Changing a minibinder against the collagen IV NC1 domain

The target was the NC1 domain of the human collagen alpha-3(IV) chain, a component of basement membranes. Its site consisted mainly of beta strands and loops, with backbone available for pairing beside hydrophobic side chains. Every structure and outcome here was predicted, and none was measured.

Target sequence: GFVFTRHSQTTAIPSCPEGTVPLYSGFSFLFVQGNQRAHGQDLGTLGSCLQRFTTMPFLFCNVNDVCNFASRNDYSYWLSTPALMPMNMAPITGRALEPYISRCTVCEGPAIAIAVHSQTTDIPPCPHGWISLWKGFSFIMFTSAGSEGTGQALASPGSCLEEFRASPFLECHGRGTCNYYSNSYSFWLASLNPERMFRKPIPSTVKAGELEKIISRCQVCMKKR

Starting 64-residue binder: DDDVIGRILPLPIDDDDDDDDDDYFAVLLIAPKDTSEEELDRVFDRHRPELREILRPLFERLRS

Predicted complex (target, then binder):
Amino acid sequence: GFVFTRHSQTTAIPSCPEGTVPLYSGFSFLFVQGNQRAHGQDLGTLGSCLQRFTTMPFLFCNVNDVCNFASRNDYSYWLSTPALMPMNMAPITGRALEPYISRCTVCEGPAIAIAVHSQTTDIPPCPHGWISLWKGFSFIMFTSAGSEGTGQALASPGSCLEEFRASPFLECHGRGTCNYYSNSYSFWLASLNPERMFRKPIPSTVKAGELEKIISRCQVCMKKR
Amino acid sequence: DDDVIGRILPLPIDDDDDDDDDDYFAVLLIAPKDTSEEELDRVFDRHRPELREILRPLFERLRS
Repeated sequence: GFVFTRHSQTTAIPSCPEGTVPLYSGFSFLFVQGNQRAHGQDLGTLGSCLQRFTTMPFLFCNVNDVCNFASRNDYSYWLSTPALMPMNMAPITGRALEPYISRCTVCEGPAIAIAVHSQTTDIPPCPHGWISLWKGFSFIMFTSAGSEGTGQALASPGSCLEEFRASPFLECHGRGTCNYYSNSYSFWLASLNPERMFRKPIPSTVKAGELEKIISRCQVCMKKR
Repeated sequence: DDDVIGRILPLPIDDDDDDDDDDYFAVLLIAPKDTSEEELDRVFDRHRPELREILRPLFERLRS
């Protein structure tokens, strides 16, 4: 069958959509960043759903097969929940991290799942003969930390996140601590004005309260058998 | 959530400087509230080639 990953962006383990079956659940993992290396995961694939959480889930190996545990300068990134971190900026460790880490489920279905993006504020329909798995917001999996060649395709189910969050990441240090908001950027596909598509648009600034209203909508679809 | 700001920036499909571009993606870049518009534009410009490669397959499907 065909596998994909669904992310709750909450502490709840998400169900698999109707017509699909759960394989296993885990924690929503995005990528690791080392001094000279970055390795991203496509949120729609099973690699984005790790059954156990750890602040550094990878060894870094060079071309000569020399492998090292992450150093103090290495980071891992996970999807966050809506939980608010304490204002004192103290790092959070251990089981106290559980309220901040999104959960996920790897699902198996009879056909490939794809994301369809409207580039408007309306949820796009699935193609004729395809069924809806979930609806969401058009997310661009990209960071300024050197994610070259590891970007997530917009056709991936991982590009359609069910919840919008301006700061969707939890950043974890290899020494076992995590911090909210230490990653300063997120990228989303915004809605287009059709009357301005063929003109050089003037960049615009959007206040926090208006962000969700202007994000392109999306739907993950699977072909009906 | 008052601690962030967003910047909508056009990403032209063709990477020429002609300004007569046919189609654009609109990318929303979200950053901490204190980030200046000039810094957001600079960050976006630095990453335009990578963003274009991520988005190019979607544009090709829309044209077909």

The binder's first strand paired with target Ser204 and Val206, and its second with target Ser186, Trp188 and Ala190. An acidic loop joined the strands, and a helix lay across target Ile140, Phe142, Leu154 and Phe187. Each mutant was made from and compared with the baseline, the best design so far.

The mutant p.Arg7Tyr + p.Glu37Gly came out behind in the prediction. Binder Arg7 and Glu37 had hydrogen-bonded to target Thr205. Tyrosine merely rested against that residue and its neighbour Ser204, while glycine made no lasting contact. Glycine may also have loosened the binder's helix, but neither change was isolated.

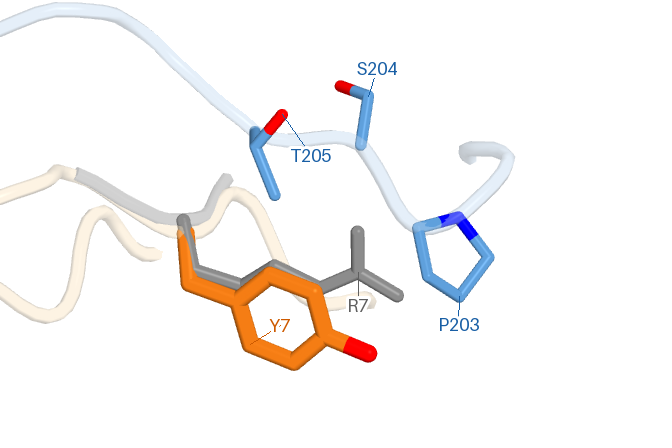
The p.Arg7Tyr change, with the old side chain gray, the new one orange, and target Pro203, Ser204 and Thr205 blue. These views use one predicted model apiece and draw its polar contacts as dashes; the text counts only contacts that most of the models share.

With p.Val27Trp + p.Glu39Ile, the design fell far behind. Binder Val27, in the second strand, had sat against target Ile140, and tryptophan reached target Leu189 as well. Helix position 39 only grazed target Tyr185 with either side chain. Crowding by the large indole seemed plausible, although the isoleucine could have contributed.

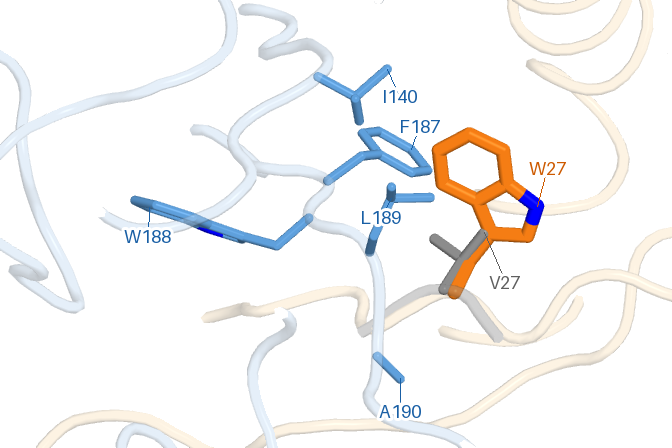
The p.Val27Trp change among target Ile140, Phe187 and Leu189.

The prediction put p.Asp21Trp + p.Pro32Phe + p.His47Leu far behind. In the baseline, binder His47 lay against target Phe142, while binder Asp21 and Pro32 brushed target Phe198 and Ser184, respectively. This more hydrophobic mutant could not be placed reliably on the target, so its contacts offered no explanation.

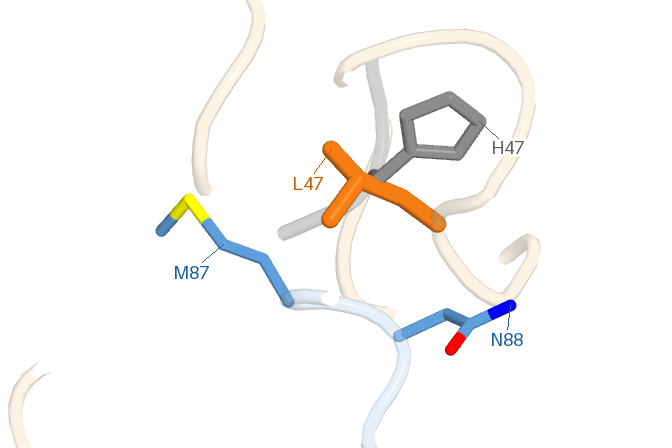
The p.His47Leu change near target Met87 and Asn88, with the old binder laid onto the new pose.

Next, p.Arg7Val + p.Asp19Gln + p.Asp23Ile came out level with the baseline. Binder positions 7 and 37 both lost their hydrogen bonds to target Thr205, and neither new loop residue engaged the target. Those bonds therefore looked dispensable, though new ones from binder Arg46 and His47 to the backbone of target Ser147 may have compensated.

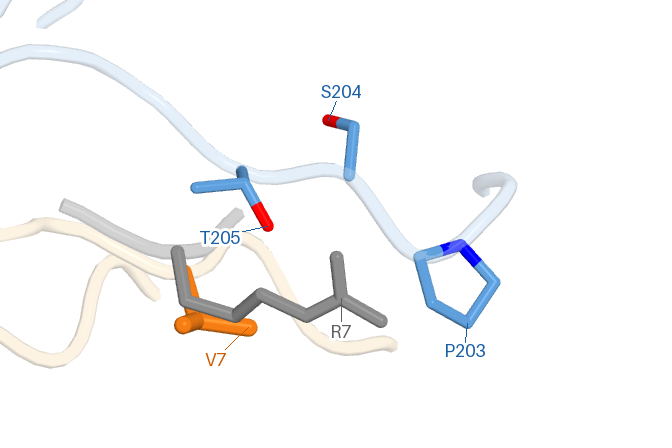
The p.Arg7Val change beside target Pro203, Ser204 and Thr205.

The pair p.Phe25Gln + p.His47Leu ended up behind in the prediction. In the second strand, glutamine replaced packing against target Gln119 with a hydrogen bond and also touched target Leu189. In the helix, leucine traded target Phe142 for Met141, Thr143 and Phe187. Binder Val27 meanwhile lost target Ile140, so rearranged hydrophobic packing may have outweighed the gains.

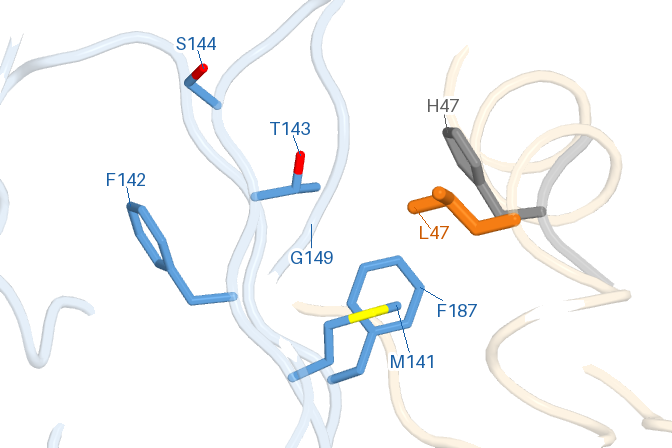
The p.His47Leu change among target Met141, Phe142, Thr143 and Phe187.

On its own, p.Tyr24Ala left the prediction about even. The binder's tyrosine had lain along target Arg199, Lys200 and Pro201, whereas alanine scarcely reached the latter two. An aromatic ring was apparently unnecessary at this end of the second strand.

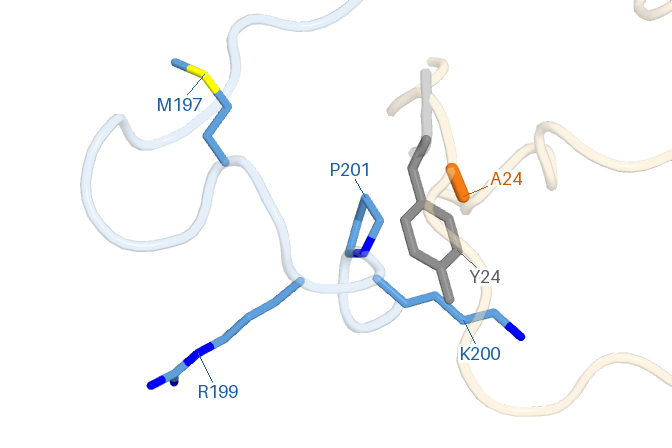
The p.Tyr24Ala change beside target Arg199, Lys200 and Pro201.

The mutant p.Asp21Glu + p.Tyr24His came out slightly ahead and became the baseline. Binder His24 kept the contacts with target Lys200 and Pro201 but gave up target Arg199. Binder Glu21 had no stable partner, where aspartate had skimmed target Phe198. Farther away, binder Glu50 and Ile54 settled against target Met141, which may have supplied the small advantage.

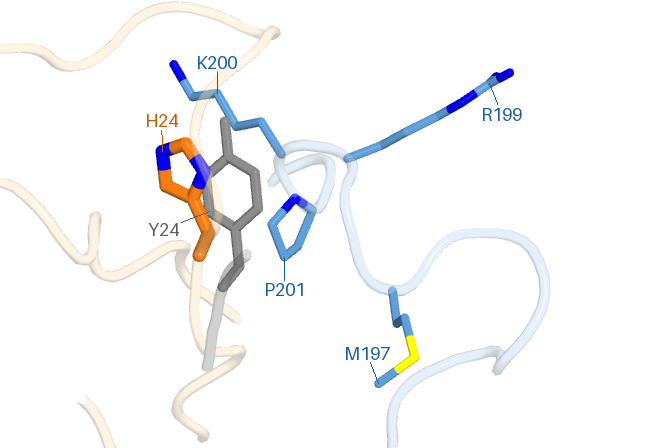
The p.Tyr24His change beside target Arg199, Lys200 and Pro201.

With p.Val4Thr, the prediction stayed level. In the first strand, valine had touched target Ala166 and Ala208; threonine, similarly branched but more polar, kept only Ala166. The binder's loop also gained backbone hydrogen bonds to target Phe198 and Lys200, without net benefit.

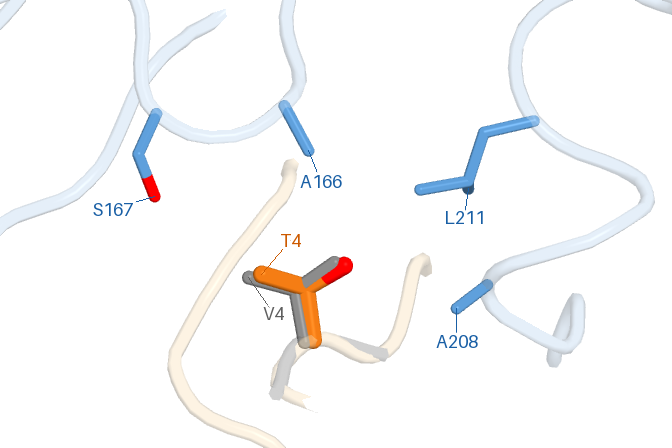
The p.Val4Thr change near target Ala166 and Ala208.

The combination p.Ile5Val + p.Asp23Asn + p.His24Gln + p.Leu40His fell behind. The shorter binder Val5 largely withdrew from target Thr205. Binder Asn23 took over the packing against target Lys200 and Pro201, while binder Gln24 turned to target Phe198 and Gln119. Helix position 40 had no regular target partner before or after. Poorer strand packing or a polar histidine disturbing the binder's fold might have been responsible.

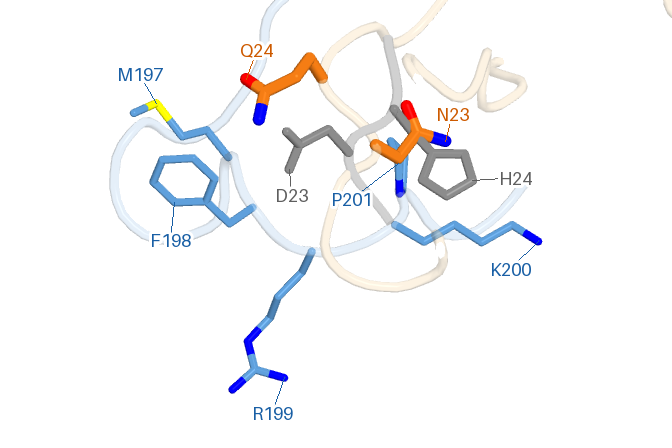
The p.His24Gln and p.Asp23Asn changes beside target Phe198, Lys200 and Pro201.

The single change p.Arg48Lys came out ahead in the prediction and was carried forward. Neither side chain at this helix position made lasting contact with the target, and the charge was unchanged. The gains appeared in the acidic loop, where binder Glu21 and Asp23 paired with the backbone of target Lys200 and Phe198, and binder Asp22 formed a salt bridge with target Arg199. An acidic loop suited that basic stretch, but the contacts did not reveal how the lysine encouraged their meeting.

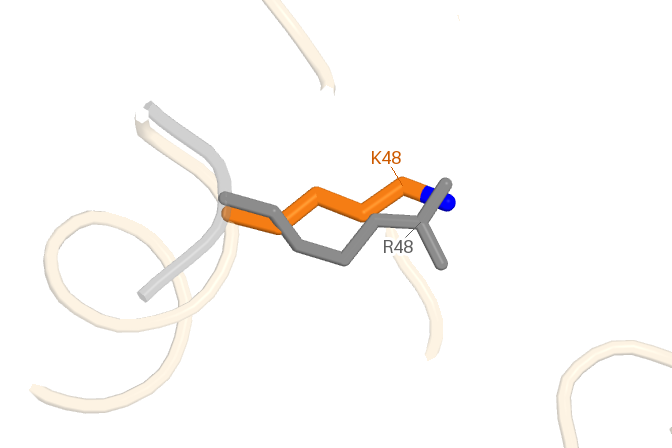
The p.Arg48Lys change, with no target residue close enough to be drawn.

For p.Val43His, the prediction was about unchanged. Valine in the helix had touched target Tyr185. Histidine kept that contact, reached target Ser147 and Phe187, and hydrogen-bonded to target Thr143. The cost of burying a polar ring, or packing lost from both binder strands, may have cancelled these additions.

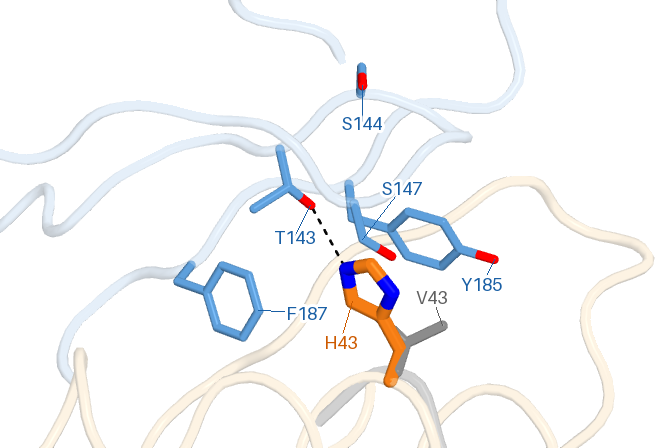
The p.Val43His change among target Thr143, Ser147, Tyr185 and Phe187.

Then p.Val4Thr + p.Phe25Met + p.Phe59Tyr edged slightly ahead, giving a new baseline. Binder Thr4 again kept only target Ala166. Binder Met25 retained target Gln119 but shed the phenylalanine's contacts with target Leu189 and Phe198. In the helix, binder Tyr59 preserved aromatic packing against that same Phe198, and binder Leu62 gained target Gln119. Threonine alone had been neutral on an earlier baseline, hinting that the other changes or the combination mattered.

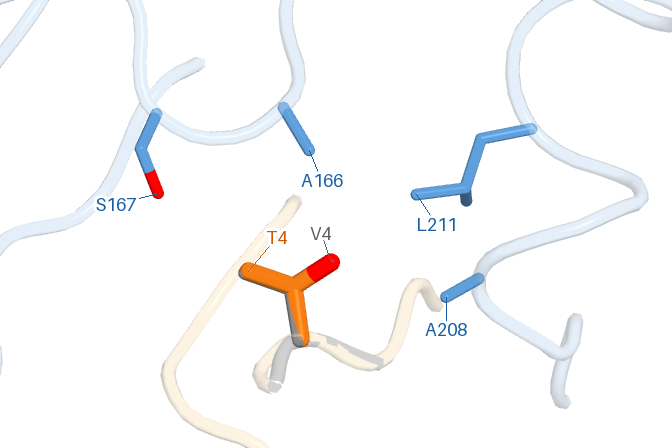
The p.Val4Thr change near target Ala166, Ser167, Ala208 and Leu211.

The prediction placed p.Asp3Asn + p.Asp18Glu + p.Ala31Gly + p.Glu53Arg slightly ahead, and all four were kept. Binder Asn3 and Arg53 made only glancing new contacts with target Met87 and Gly151, and binder position 18 retained its backbone hydrogen bond to target Lys200. Binder Gly31 gave up most of alanine's contact with target Tyr185, which binder Pro32 and Leu40 now met. Removing the methyl group perhaps let them approach.

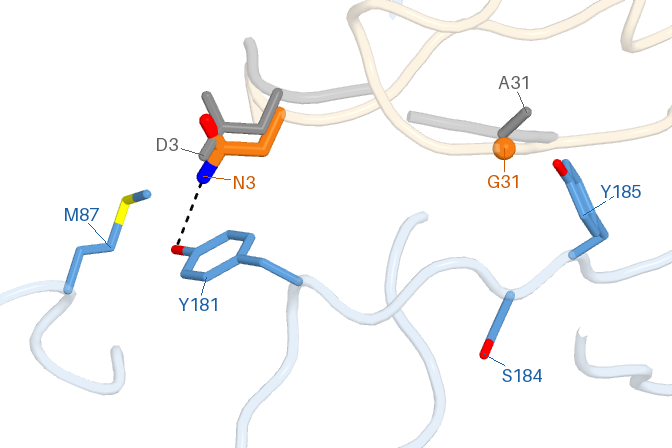
The p.Ala31Gly and p.Asp3Asn changes with target Met87, Tyr181, Ser184 and Tyr185.

The mutant p.Ile13Met + p.Glu37Asp + p.Glu60Asp came out even. Binder Asp37, though shorter than glutamate, still hydrogen-bonded to target Thr205, and binder positions 13 and 60 remained without steady partners. These conservative changes apparently preserved the relevant chemistry.

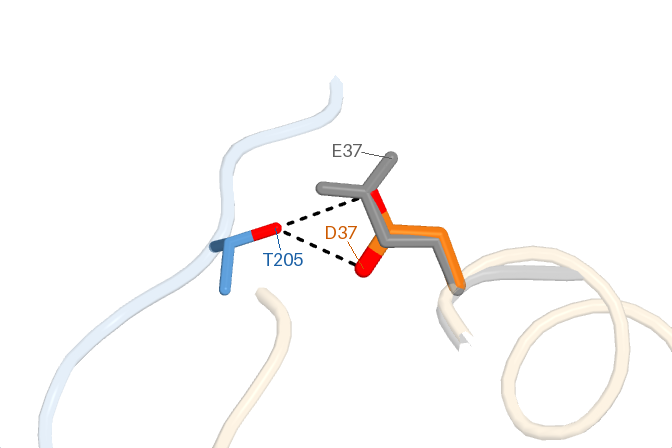
The p.Glu37Asp change beside target Thr205.

With p.Glu37Thr, the design moved neither ahead nor behind. Threonine lost glutamate's hydrogen bond to target Thr205 and only brushed it, while the other contacts held. That bond therefore seemed to contribute little.

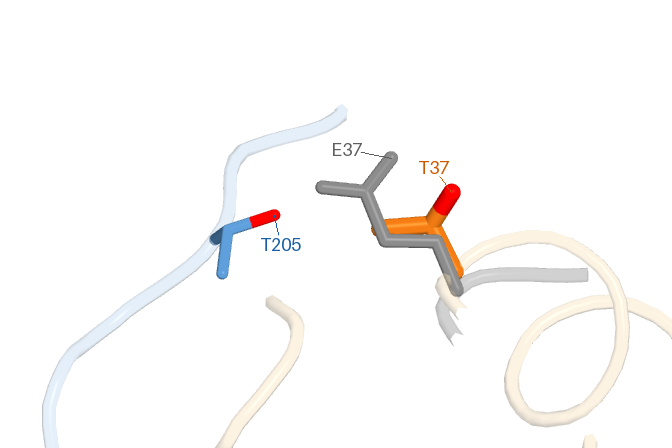
The p.Glu37Thr change beside target Thr205.

Restoring starting residues through p.Asn3Asp + p.Glu21Asp + p.His24Tyr + p.Gly31Ala left the prediction level. Binder Asp21 kept glutamate's salt bridge to target Arg199 and backbone pairing with target Lys200. Binder Tyr24 still paired with target Phe198, and binder Asp3 stayed peripheral. Binder Ala31 reclaimed target Tyr185 from binder Pro32 and Leu40. The loop's attachment evidently did not depend on the replaced side chains.

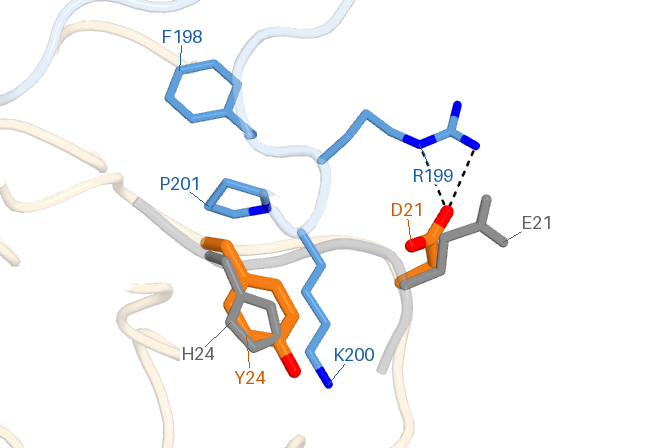
The p.His24Tyr and p.Glu21Asp changes beside target Phe198, Arg199, Lys200 and Pro201.

The best design carried p.Asp3Asn + p.Val4Thr + p.Asp18Glu + p.Asp21Glu + p.Tyr24His + p.Phe25Met + p.Ala31Gly + p.Arg48Lys + p.Glu53Arg + p.Phe59Tyr. It came out far ahead of the start in the prediction, with a confidently modelled interface.

Final sequence: DDNTIGRILPLPIDDDDEDDEDDHMAVLLIGPKDTSEEELDRVFDRHKPELRRILRPLYERLRS

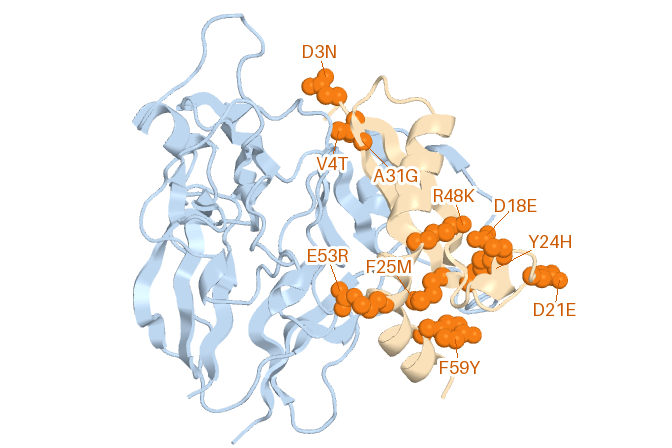
The whole final complex, with the target pale blue, the binder pale orange, and side chains that differ from the start as orange spheres.

Overall, the predictions favored backbone pairing supported by hydrophobic packing. Binder Gly6, Ile8, Ala26, Leu28 and Ile30, none of them varied, paired with the target's strands, and the larger of these aliphatic side chains covered target Phe164, Val206, Leu211 and Ile214. Binder Val27, Leu29, Leu51, Ile54, Leu55 and Leu58 supplied similar chemistry to the patch around target Ile140, Leu154 and Phe187. The better designs also brought acidic binder residues 21 to 23 alongside target Arg199 and Lys200, with an aromatic ring at binder position 59 against target Phe198.

The predictions tolerated alanine, histidine or tyrosine at binder position 24 and did not require hydrogen bonds to target Thr205. They disfavored combinations containing bulky aromatics at binder positions 7, 21, 27 or 32, or placing Gly37, His40 or Leu47 in the binder's helix, although none of those changes was tested alone.